# Fitting an antibody to a MerR family protein

A lysine sits midway along a helix of our target, a MerR HTH family regulatory protein from Lachnospiraceae. It offers a binder both a greasy stem to lean on and a charged tip for hydrogen bonds. Acidic residues lie to one side of it and a hydrophobic patch to the other.

Target sequence: MEKKMTSGEIAEKTGVSQKALRLYDEKGLLKPVGYTEGNYRLYDNESLAVLEKIIALKHVGFTFKGYRD

Starting antibody Fv: VH: EVQLLESGPGLVKPSQTLSLTCTVSGGSVSSSDYGWSWIRQHPGKGLEWIGYIFSRGLTFYNPSLKSRVAMSVDTSKNQFSLTLSSVTAADTAVYYCARLRLRNFAFDIWGQGTLVTVSS VL: DIQMTQSPSSLSASVGDRVTIACRASQSISSFLNWYQQKPGKAPKLLIYAASSLESGVPSRFSGSGSGTDFTLTISSVRPEDFATYFCQQSLGLITTFGQGTKVDIK

The predicted pose of the binder on its target:
């Protein structure tokens, strides 16, 4: 449960594009927990739980302005 | 101004289906800022989250109850509902409906609660 | 599944005492932690959201702190109306869980 995932791995698990993950990082909605030696984003199980919540909120039309303030 | 009120039978026999309805006044079940939830409290014990239903009918349930639970929304009556199948005495509890604030997933408005007793 | 453990399970306090209730998560939940007050025969009432943000209408003697796994609810000077049971709730993801509750009784 503590294994880190790359952007590609978490995208595959969730169906979210790697472009969306970069946007979420830029907007502060979901920050990576680290980086590989090649400077690729890493995520953990906390990240996955937050991302699944973000996916559900986007599905229902929730506006993220001010989210995680 | 927003108020939630639970309604349904207070006594259910074992193996039957428990059905409850929450009527929302002063707000809309269709709002995209909120979700709607059922939470129960067994006698003398803590709170157990049952599930959410969101504005477009998307549902998410507590894994321990998922096989027996269904929730629905009726936008024309401004209500949302719970069914729990195959009940036993372990399902005896006070059942609350609650509004979920989507910004922080806190339950900011609760109904008064309704006691459901499962007994022969 | 994220388990929330509150301590103590119960405590006795005199009016004016500082009361501290702990809540511990089985894994990091960042600041996705809410606190509720429940009086006998009543529904829970939201006190604190996002670990430390005071809900509108809640007296300033209530405060919350913590991040990660360890969280605290503090009542700076307990009043007669504060004798109740307090629950924490983690809201990291879609699955939410509550602590088992801490009952605060009058001494």
């Amino acid at each position: 449960m503590e294994k880190k995932m790359t952007s590609g791995e978490i995208a595959e698990k969730t169906g979210v594009s790697q472009k969306a993950l970069r946007l979420y990082d830029e907007k502060g909605l979901l920050k990576p927990v680290g980086y590989t030696e090649g400077n690729y984003r890493l995520y953990d199980n906390e990240s996955l739980a937050v991302l699944e919540k973000i996916i559900a909120l986007k599905h229902v039309g929730f506006t993220f302005k001010g989210y995680r303030d | 101004e927003v108020q939630l009120l639970e309604s349904g039978p207070g006594l259910v026999k074992p193996s039957q289906t428990l059905s409850l309805t929450c009527t929302v006044s002063g707000g809309s079940v269709s709002s995209s800022d909120y979700g709607w939830s059922w939470i129960r409290q067994h006698p003398g014990k803590g709170l157990e989250w049952i599930g959410y239903i969101f504005s477009r009918g998307l549902t998410f349930y507590n894994p321990s109850l998922k096989s027996r639970v269904a929730m629905s929304v009726d936008t024309s009556k401004n209500q949302f509902s719970l069914t729990l199948s195959s009940v036993t005495a372990a399902d005896t509890a006070v059942y609350y409906c609650a509004r979920l604030r989507l910004r922080n997933f806190a339950f900011d408005i609760w109904g008064q609660g309704t006691l459901v007793t499962v007994s022969s | 599944d994220i388990q929330m453990t509150q301590s103590p399970s119960s405590l006795s306090a005199s009016v004016g005492d500082r009361v501290t209730i702990a809540c511990r998560a089985s894994q990091s939940i960042s600041s996705f932690l809410n606190w509720y007050q429940q009086k006998p025969g009543k529904a829970p009432k939201l006190l604190i959201y996002a670990a430390s943000s005071l809900e509108s209408g809640v007296p300033s003697r209530f405060s919350g702190s913590g991040s990660g796994t360890d969280f605290t609810l503090t009542i700076s000077s307990v009043r007669p109306e504060d004798f109740a049971t307090y629950f924490c709730q983690q809201s990291l993801g879609l699955i939410t869980t509550f602590g088992q509750g801490t009952k605060v009784d009058i001494k």

Numbering runs sequentially along each chain. Antibody residues are marked VH or VL, and unmarked residues belong to the target. All structures and outcomes here come from computer prediction, and none is measured at the bench.

At the start, that lysine, Lys53, lies against VH Phe105 and VL Leu94 and hydrogen-bonds to the backbone of VL Ser91 and VL Leu92. Each design is built on the best one so far, called the reference, and compared with it.

## VH F54L/L58F and VL L94N

Problem: What happens when VH F54L/L58F swaps two CDR-H2 side chains and VL L94N adds an amide?

Solution: The design ranks far lower. In the reference, VH Phe54 rests on Val60, VH Leu58 on His59, and VL Leu94 on Lys53 and Ala56. The variant has no reliable pose, so lost hydrophobic packing is only a possible cause.

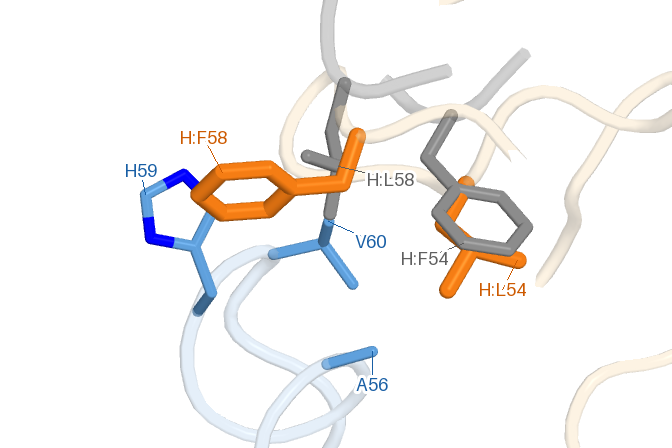
VH F54L/L58F is overlaid on the reference pose near Ala56, His59 and Val60, with old side chains gray, new ones orange and target residues blue. The close-ups each come from a single predicted structure, whose polar contacts are dashed; some don't hold up in repeat predictions, and the text doesn't count them.

## VH L102I and VL L92A

Problem: Can two leucines give way, through VH L102I and VL L92A?

Solution: The pair is predicted to diminish binding sharply. VH Leu102 normally nestles against Leu57 and Phe62, and VL Leu92 against Glu46 and Ala49. Isoleucine branches earlier and alanine is much shorter, so either might loosen the fit, though the new contacts are uncertain.

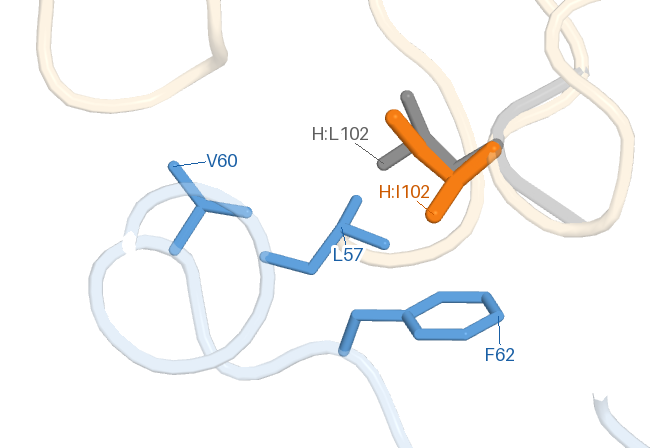
VH L102I is laid onto the reference pose beside Leu57, Val60 and Phe62.

## VH L58A/L102K/F105Y

Problem: How does the heavy chain fare with VH L58A/L102K/F105Y?

Solution: It ranks much lower and cannot be placed with confidence. The changes shorten VH Leu58 beside His59, bring a charge toward Leu57 and Phe62, and add a hydroxyl near Lys53 and Leu57. Burying polar groups on such a greasy surface is probably costly.

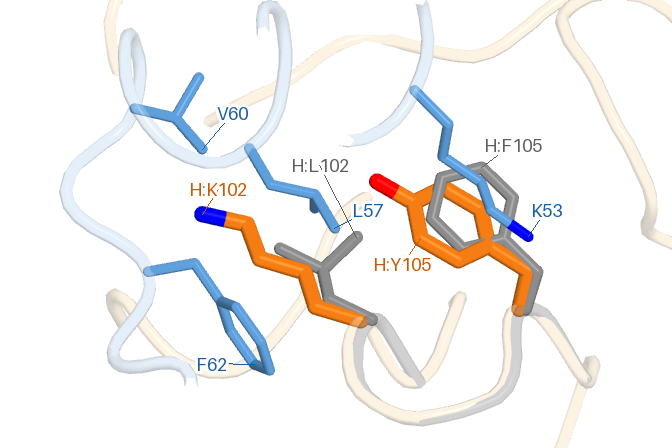
VH L102K/F105Y is overlaid on the reference pose with Lys53, Leu57, Val60 and Phe62.

## VH L58P and VL S30I/F32I

Problem: What comes of combining VH L58P with VL S30I/F32I?

Solution: This design ranks lower. In the reference, VH Leu58 meets His59, VL Ser30 grazes Glu46, and VL Phe32 skims Val50, Lys53 and Tyr67. Proline could distort CDR-H2, but the new pose is too uncertain to single out a cause.

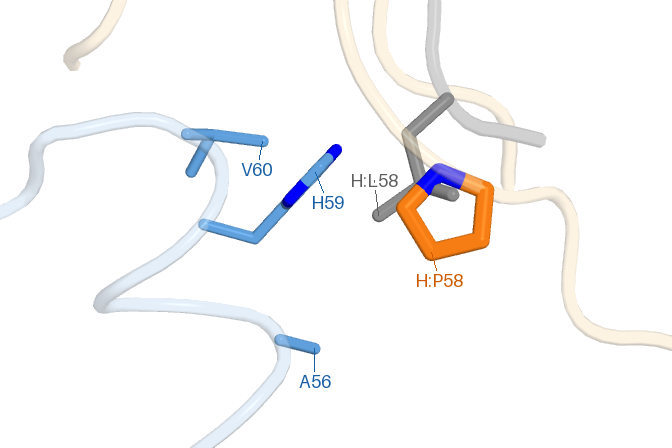
VH L58P appears with Ala56, His59 and Val60.

## VH S32V/L102W

Problem: What does the added bulk of VH S32V/L102W do?

Solution: It is predicted to diminish binding greatly, and no dependable pose emerges. VH Ser32 only brushes Val60, Gly61 and Phe62, whereas VH Leu102 already sits against Leu57 and Phe62. Tryptophan may be too large for that space.

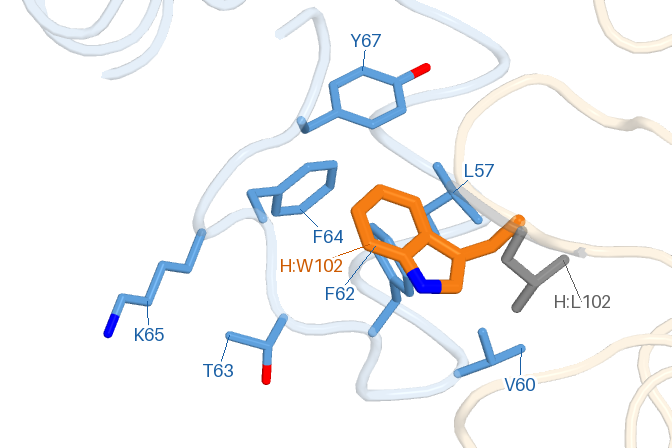
VH L102W is laid onto the reference pose among Leu57, Val60, Phe62 and their neighbours.

## VH L58H and VL S30H

Problem: Do the histidines of VH L58H and VL S30H suit the site?

Solution: The design ranks far lower. Polar rings replace a leucine lying on His59 and a serine just reaching Glu46. With no trustworthy pose for the variant, contacts cannot explain the drop.

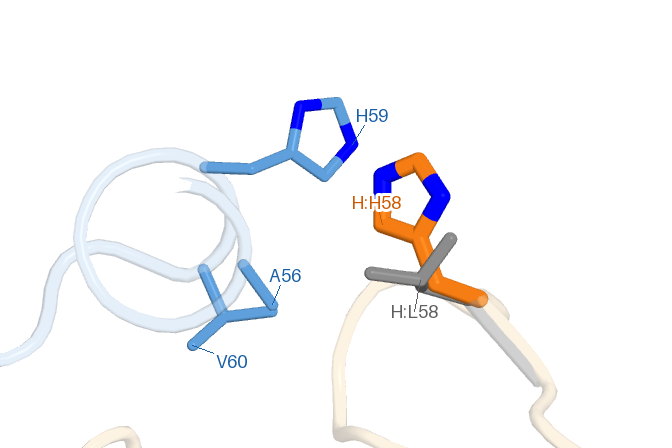
VH L58H is overlaid on the reference pose near Ala56, His59 and Val60.

## VH R103V/F105I and VL G93W

Problem: How do the CDR3 loops respond to VH R103V/F105I and VL G93W?

Solution: These changes are predicted to diminish binding. Valine cannot reproduce the side-chain hydrogen bond from VH Arg103 to the Lys65 backbone, and isoleucine lacks the flat ring that covers Lys53 and Leu57. Tryptophan might also crowd Ala49 and Lys53, though its placement is unresolved.

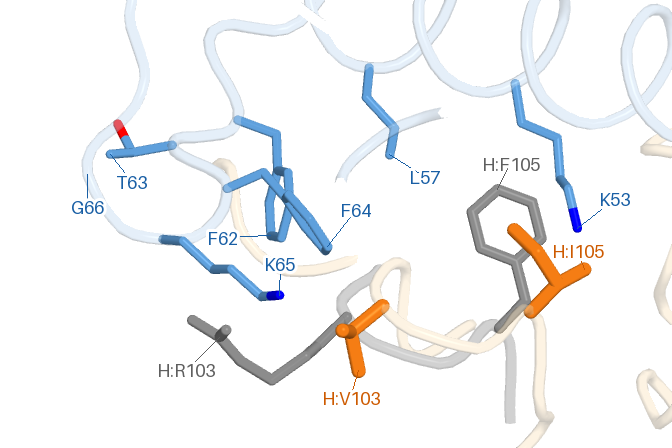
VH R103V/F105I is shown with target residues including Lys53, Leu57 and Lys65.

## VH R56Y and VL F32G/L94Y

Problem: Where does VH R56Y with VL F32G/L94Y land?

Solution: It ranks much lower, without a convincing pose. It gives up the VH Arg56 side chain that bonds to the His59 backbone, along with the lightly engaged VL Phe32 ring. Tyrosine may also fit poorly where VL Leu94 meets Lys53 and Ala56.

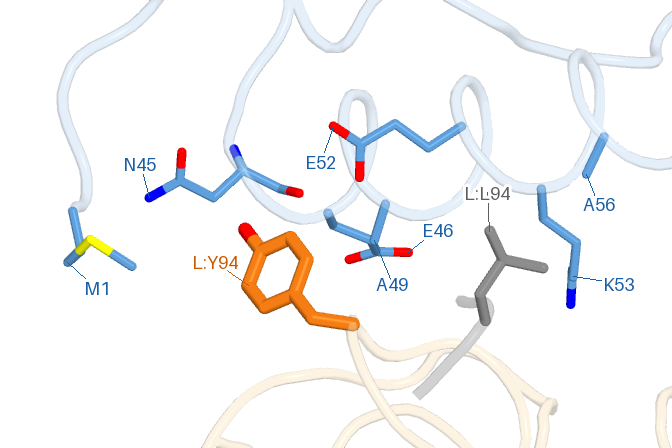
VL L94Y is laid onto the reference pose near Ala49, Glu52, Lys53 and Ala56.

## VH R56E and VL G93L

Problem: What follows from a charge reversal, VH R56E, alongside VL G93L?

Solution: The design ranks lower. VH Glu56 loses arginine's hydrogen bond to the His59 backbone and hardly reaches that residue. VL Leu93 settles on Ala49, which glycine only grazes, but that extra packing does not yield a net gain.

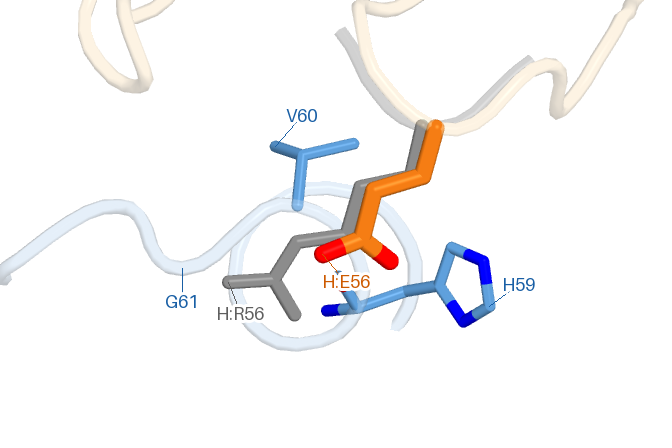
VH R56E appears beside His59, Val60 and Gly61.

## VH F105Y

Problem: What difference does one hydroxyl make, in VH F105Y alone?

Solution: It is predicted to diminish binding severely. VH Phe105 presses against Lys53 and Leu57, while the tyrosine version finds no reliable pose. The likely reason is that this spot has neither room nor a hydrogen-bond partner for the hydroxyl. The starting antibody is still the reference.

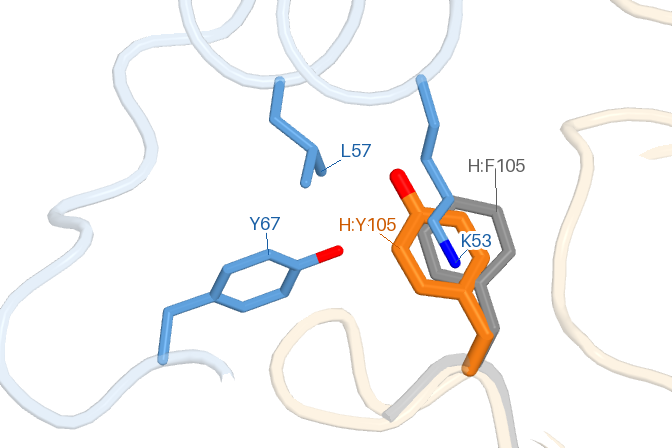
VH F105Y is overlaid on the reference pose with Lys53, Leu57 and Tyr67.

## VL S28R

Problem: How does a positive charge in CDR-L1, VL S28R, affect the design?

Solution: It is predicted to boost binding and becomes the reference. The hydrogen bond from VL Ser28 to Glu46 turns into a salt bridge. Since this is the only change, the credit belongs to arginine, probably because its charge complements the acidic end of the site.

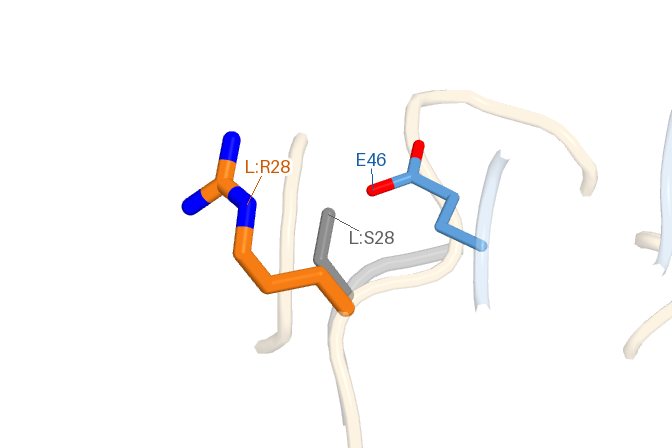
VL S28R is shown with Glu46.

## VH V29I and VL Q27R/F32Y

Problem: What happens on adding VH V29I and VL Q27R/F32Y?

Solution: The design ranks higher, and all three changes carry forward. VL Arg27 lies against Glu46 and forms a salt bridge with it, where glutamine has no lasting contact. VL Arg28 gives up its own bridge to Glu46, instead leaning on that residue and hydrogen-bonding to Ser47.

VL Tyr32 keeps phenylalanine's packing with Val50 but not with Asp69, and VH position 29 has no steady contact either way. The new arginine is a plausible contributor, though it is not tested alone.

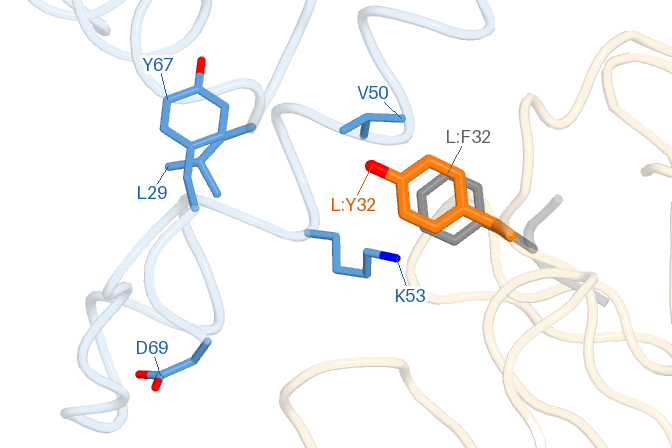
VL F32Y appears among Leu29, Val50, Lys53, Tyr67 and Asp69.

## VH S32N/F105M and VL G93L

Problem: How does the interface take VH S32N/F105M with VL G93L?

Solution: The result ranks far lower. VH Met105 holds on to Leu57 but loses the ring's contact with Lys53. VH Asn32 gains packing against Gly61, and VL Leu93 merely skims Ala49. Farther off, the salt bridges from VL Arg27 to Glu46 and from VL Arg28 to Asp44 disappear, although VL Arg28 regains its bridge to Glu46. The disturbance seems to spread across the interface.

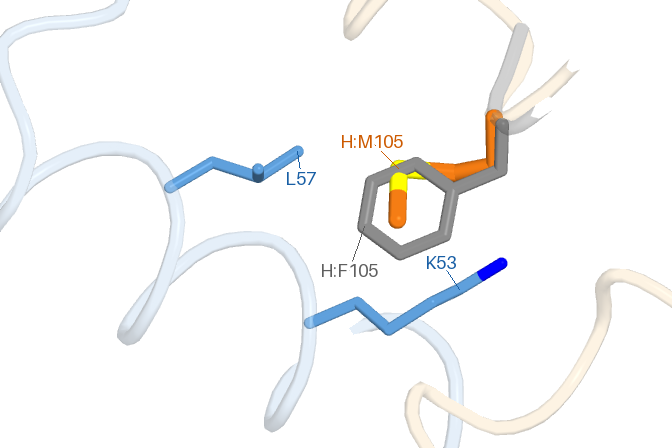
VH F105M is shown beside Lys53 and Leu57.

## VH D33K and VL R28S/G93S

Problem: What is the effect of VH D33K with VL R28S/G93S?

Solution: The set is predicted to diminish binding markedly. VL Arg28 bridges to Asp44, leans on Glu46 and bonds to Ser47, whereas serine offers only a hydrogen bond to Glu46. VL Arg27 loses its hold on Glu46 too. VH Lys33 grazes Phe62 as aspartate does, and VL Ser93 makes no steady contact, so the missing arginine is the likeliest cause.

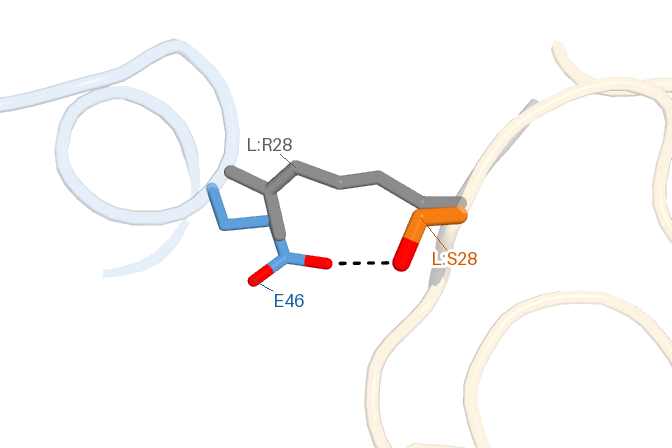
VL R28S appears beside Glu46, with the reference binder laid onto the new pose.

## VH S32F/S55F/R103H

Problem: What do the new rings of VH S32F/S55F/R103H bring?

Solution: The ranking is about level, and the reference stays. VH Phe32 rests on Gly61, while VH Phe55 loses serine's faint touch on Val60. VH His103 replaces a loosely engaged arginine, bonding to the Gly66 backbone and lying against Tyr67. New contacts alone do not guarantee a better prediction.

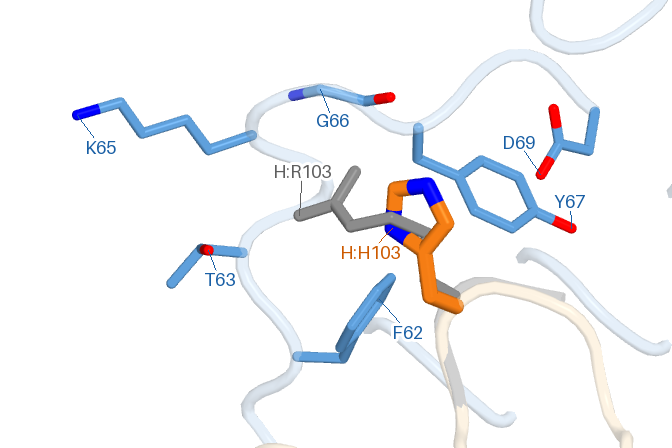
VH R103H is shown with target residues including Phe62, Gly66 and Tyr67.

## VH R103E and VL S30W

Problem: How does VH R103E with VL S30W compare?

Solution: The pair is predicted to boost binding, and both changes are kept. Where VL Ser30 has no steady contact, tryptophan spreads over Val33, Glu46, Ser47 and Val50. VL Arg28 trades its Ser47 hydrogen bond for a salt bridge to Glu46. VH Glu103 only brushes Phe62, so the broad indole ring is the more likely source of the gain, though the charge reversal may contribute.

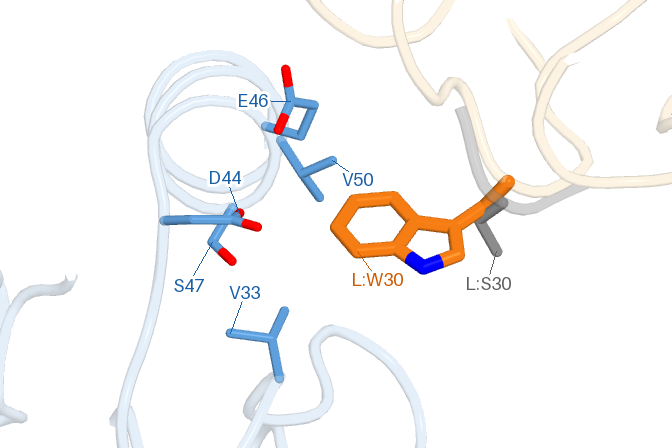
VL S30W appears with Val33, Asp44, Glu46, Ser47 and Val50.

## VH E103K and VL R27Q/W30S

Problem: What if VH E103K accompanies a return to two starting residues, VL R27Q/W30S?

Solution: The design ranks far lower. VL Gln27 drops the salt bridge to Glu46, and VL Ser30 reduces tryptophan's wide footprint to a graze of that residue. VH Lys103 hardly reaches Phe62 and Tyr67, and VH Leu58 slips off Val60. This supports a role for CDR-L1 without separating the changes.

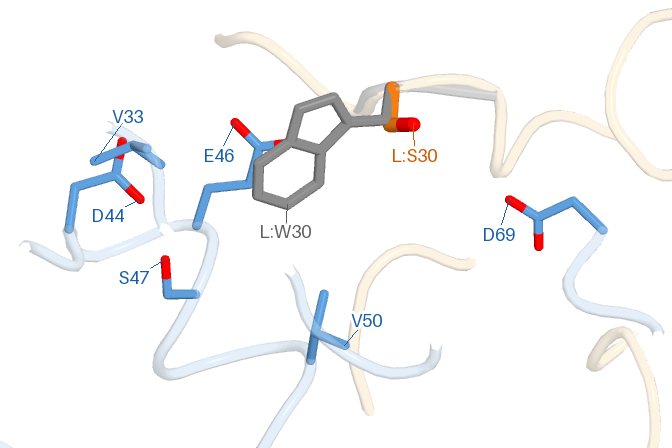
VL W30S is shown with target residues including Val33, Glu46, Ser47 and Val50.

## VH S32K/L58Y and VL S91A

Problem: Does VH S32K/L58Y with VL S91A shift the balance?

Solution: Predicted binding is essentially unchanged, so the reference stands. VH Lys32 gains packing against Gly61, and VH Tyr58 covers Val60 as leucine does. VL Ala91 retains the hydrogen bond to Lys53, which uses the antibody's backbone and needs no serine hydroxyl.

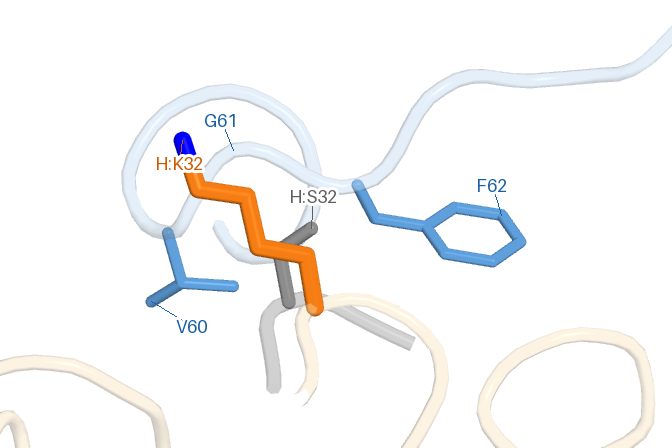
VH S32K appears beside Val60, Gly61 and Phe62.

## VH V29I/R103E and VL Q27R/S28R/S30W/F32Y

The best design overall carries these six changes. It ranks far higher than the starting antibody, and its interface is predicted with confidence.

Final sequence: VH: EVQLLESGPGLVKPSQTLSLTCTVSGGSISSSDYGWSWIRQHPGKGLEWIGYIFSRGLTFYNPSLKSRVAMSVDTSKNQFSLTLSSVTAADTAVYYCARLRLENFAFDIWGQGTLVTVSS VL: DIQMTQSPSSLSASVGDRVTIACRASRRIWSYLNWYQQKPGKAPKLLIYAASSLESGVPSRFSGSGSGTDFTLTISSVRPEDFATYFCQQSLGLITTFGQGTKVDIK

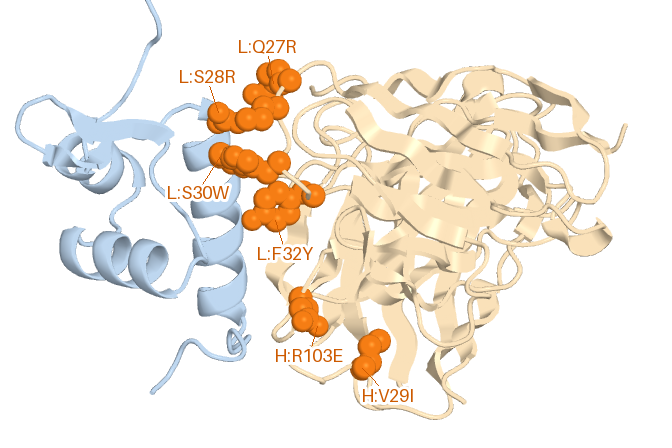
The whole final complex shows the target in pale blue and the binder in pale orange, with side chains that differ from the start as orange spheres.

## What this target wants from a binder

At the acidic end of the site, the predictions favor long, positive side chains: VL Arg27 pairs with Glu46, and VL Arg28 with Asp44 and Glu46. Beside them they favor aromatic cover, with VL Trp30 spanning Val33, Glu46, Ser47 and Val50, and VL Tyr32 also resting on Val50. Of these changes, only VL S28R is tested alone.

In the middle, the models surround Lys53 with backbone hydrogen bonds from VL positions 91 and 92 and nonpolar packing from VH Phe105 and VL Leu94. At the hydrophobic end, they place VH Leu102 on Leu57 and Phe62, and VH Phe54 and VH Leu58 on Val60, whose backbone bonds to VH Ser55. There appears to be some freedom at VH positions 32 and 103, and room for tyrosine at VH 58 or alanine at VL 91.

The clearest thing to avoid is a hydroxyl on VH Phe105. Designs that replace VH Phe54, VH Arg56, VH Leu102, VL Leu92, VL Gly93 or VL Leu94 also rank lower, though always with other changes present. Overall, the predictions favor preserving the nonpolar core while adding complementary charge and broad packing through CDR-L1.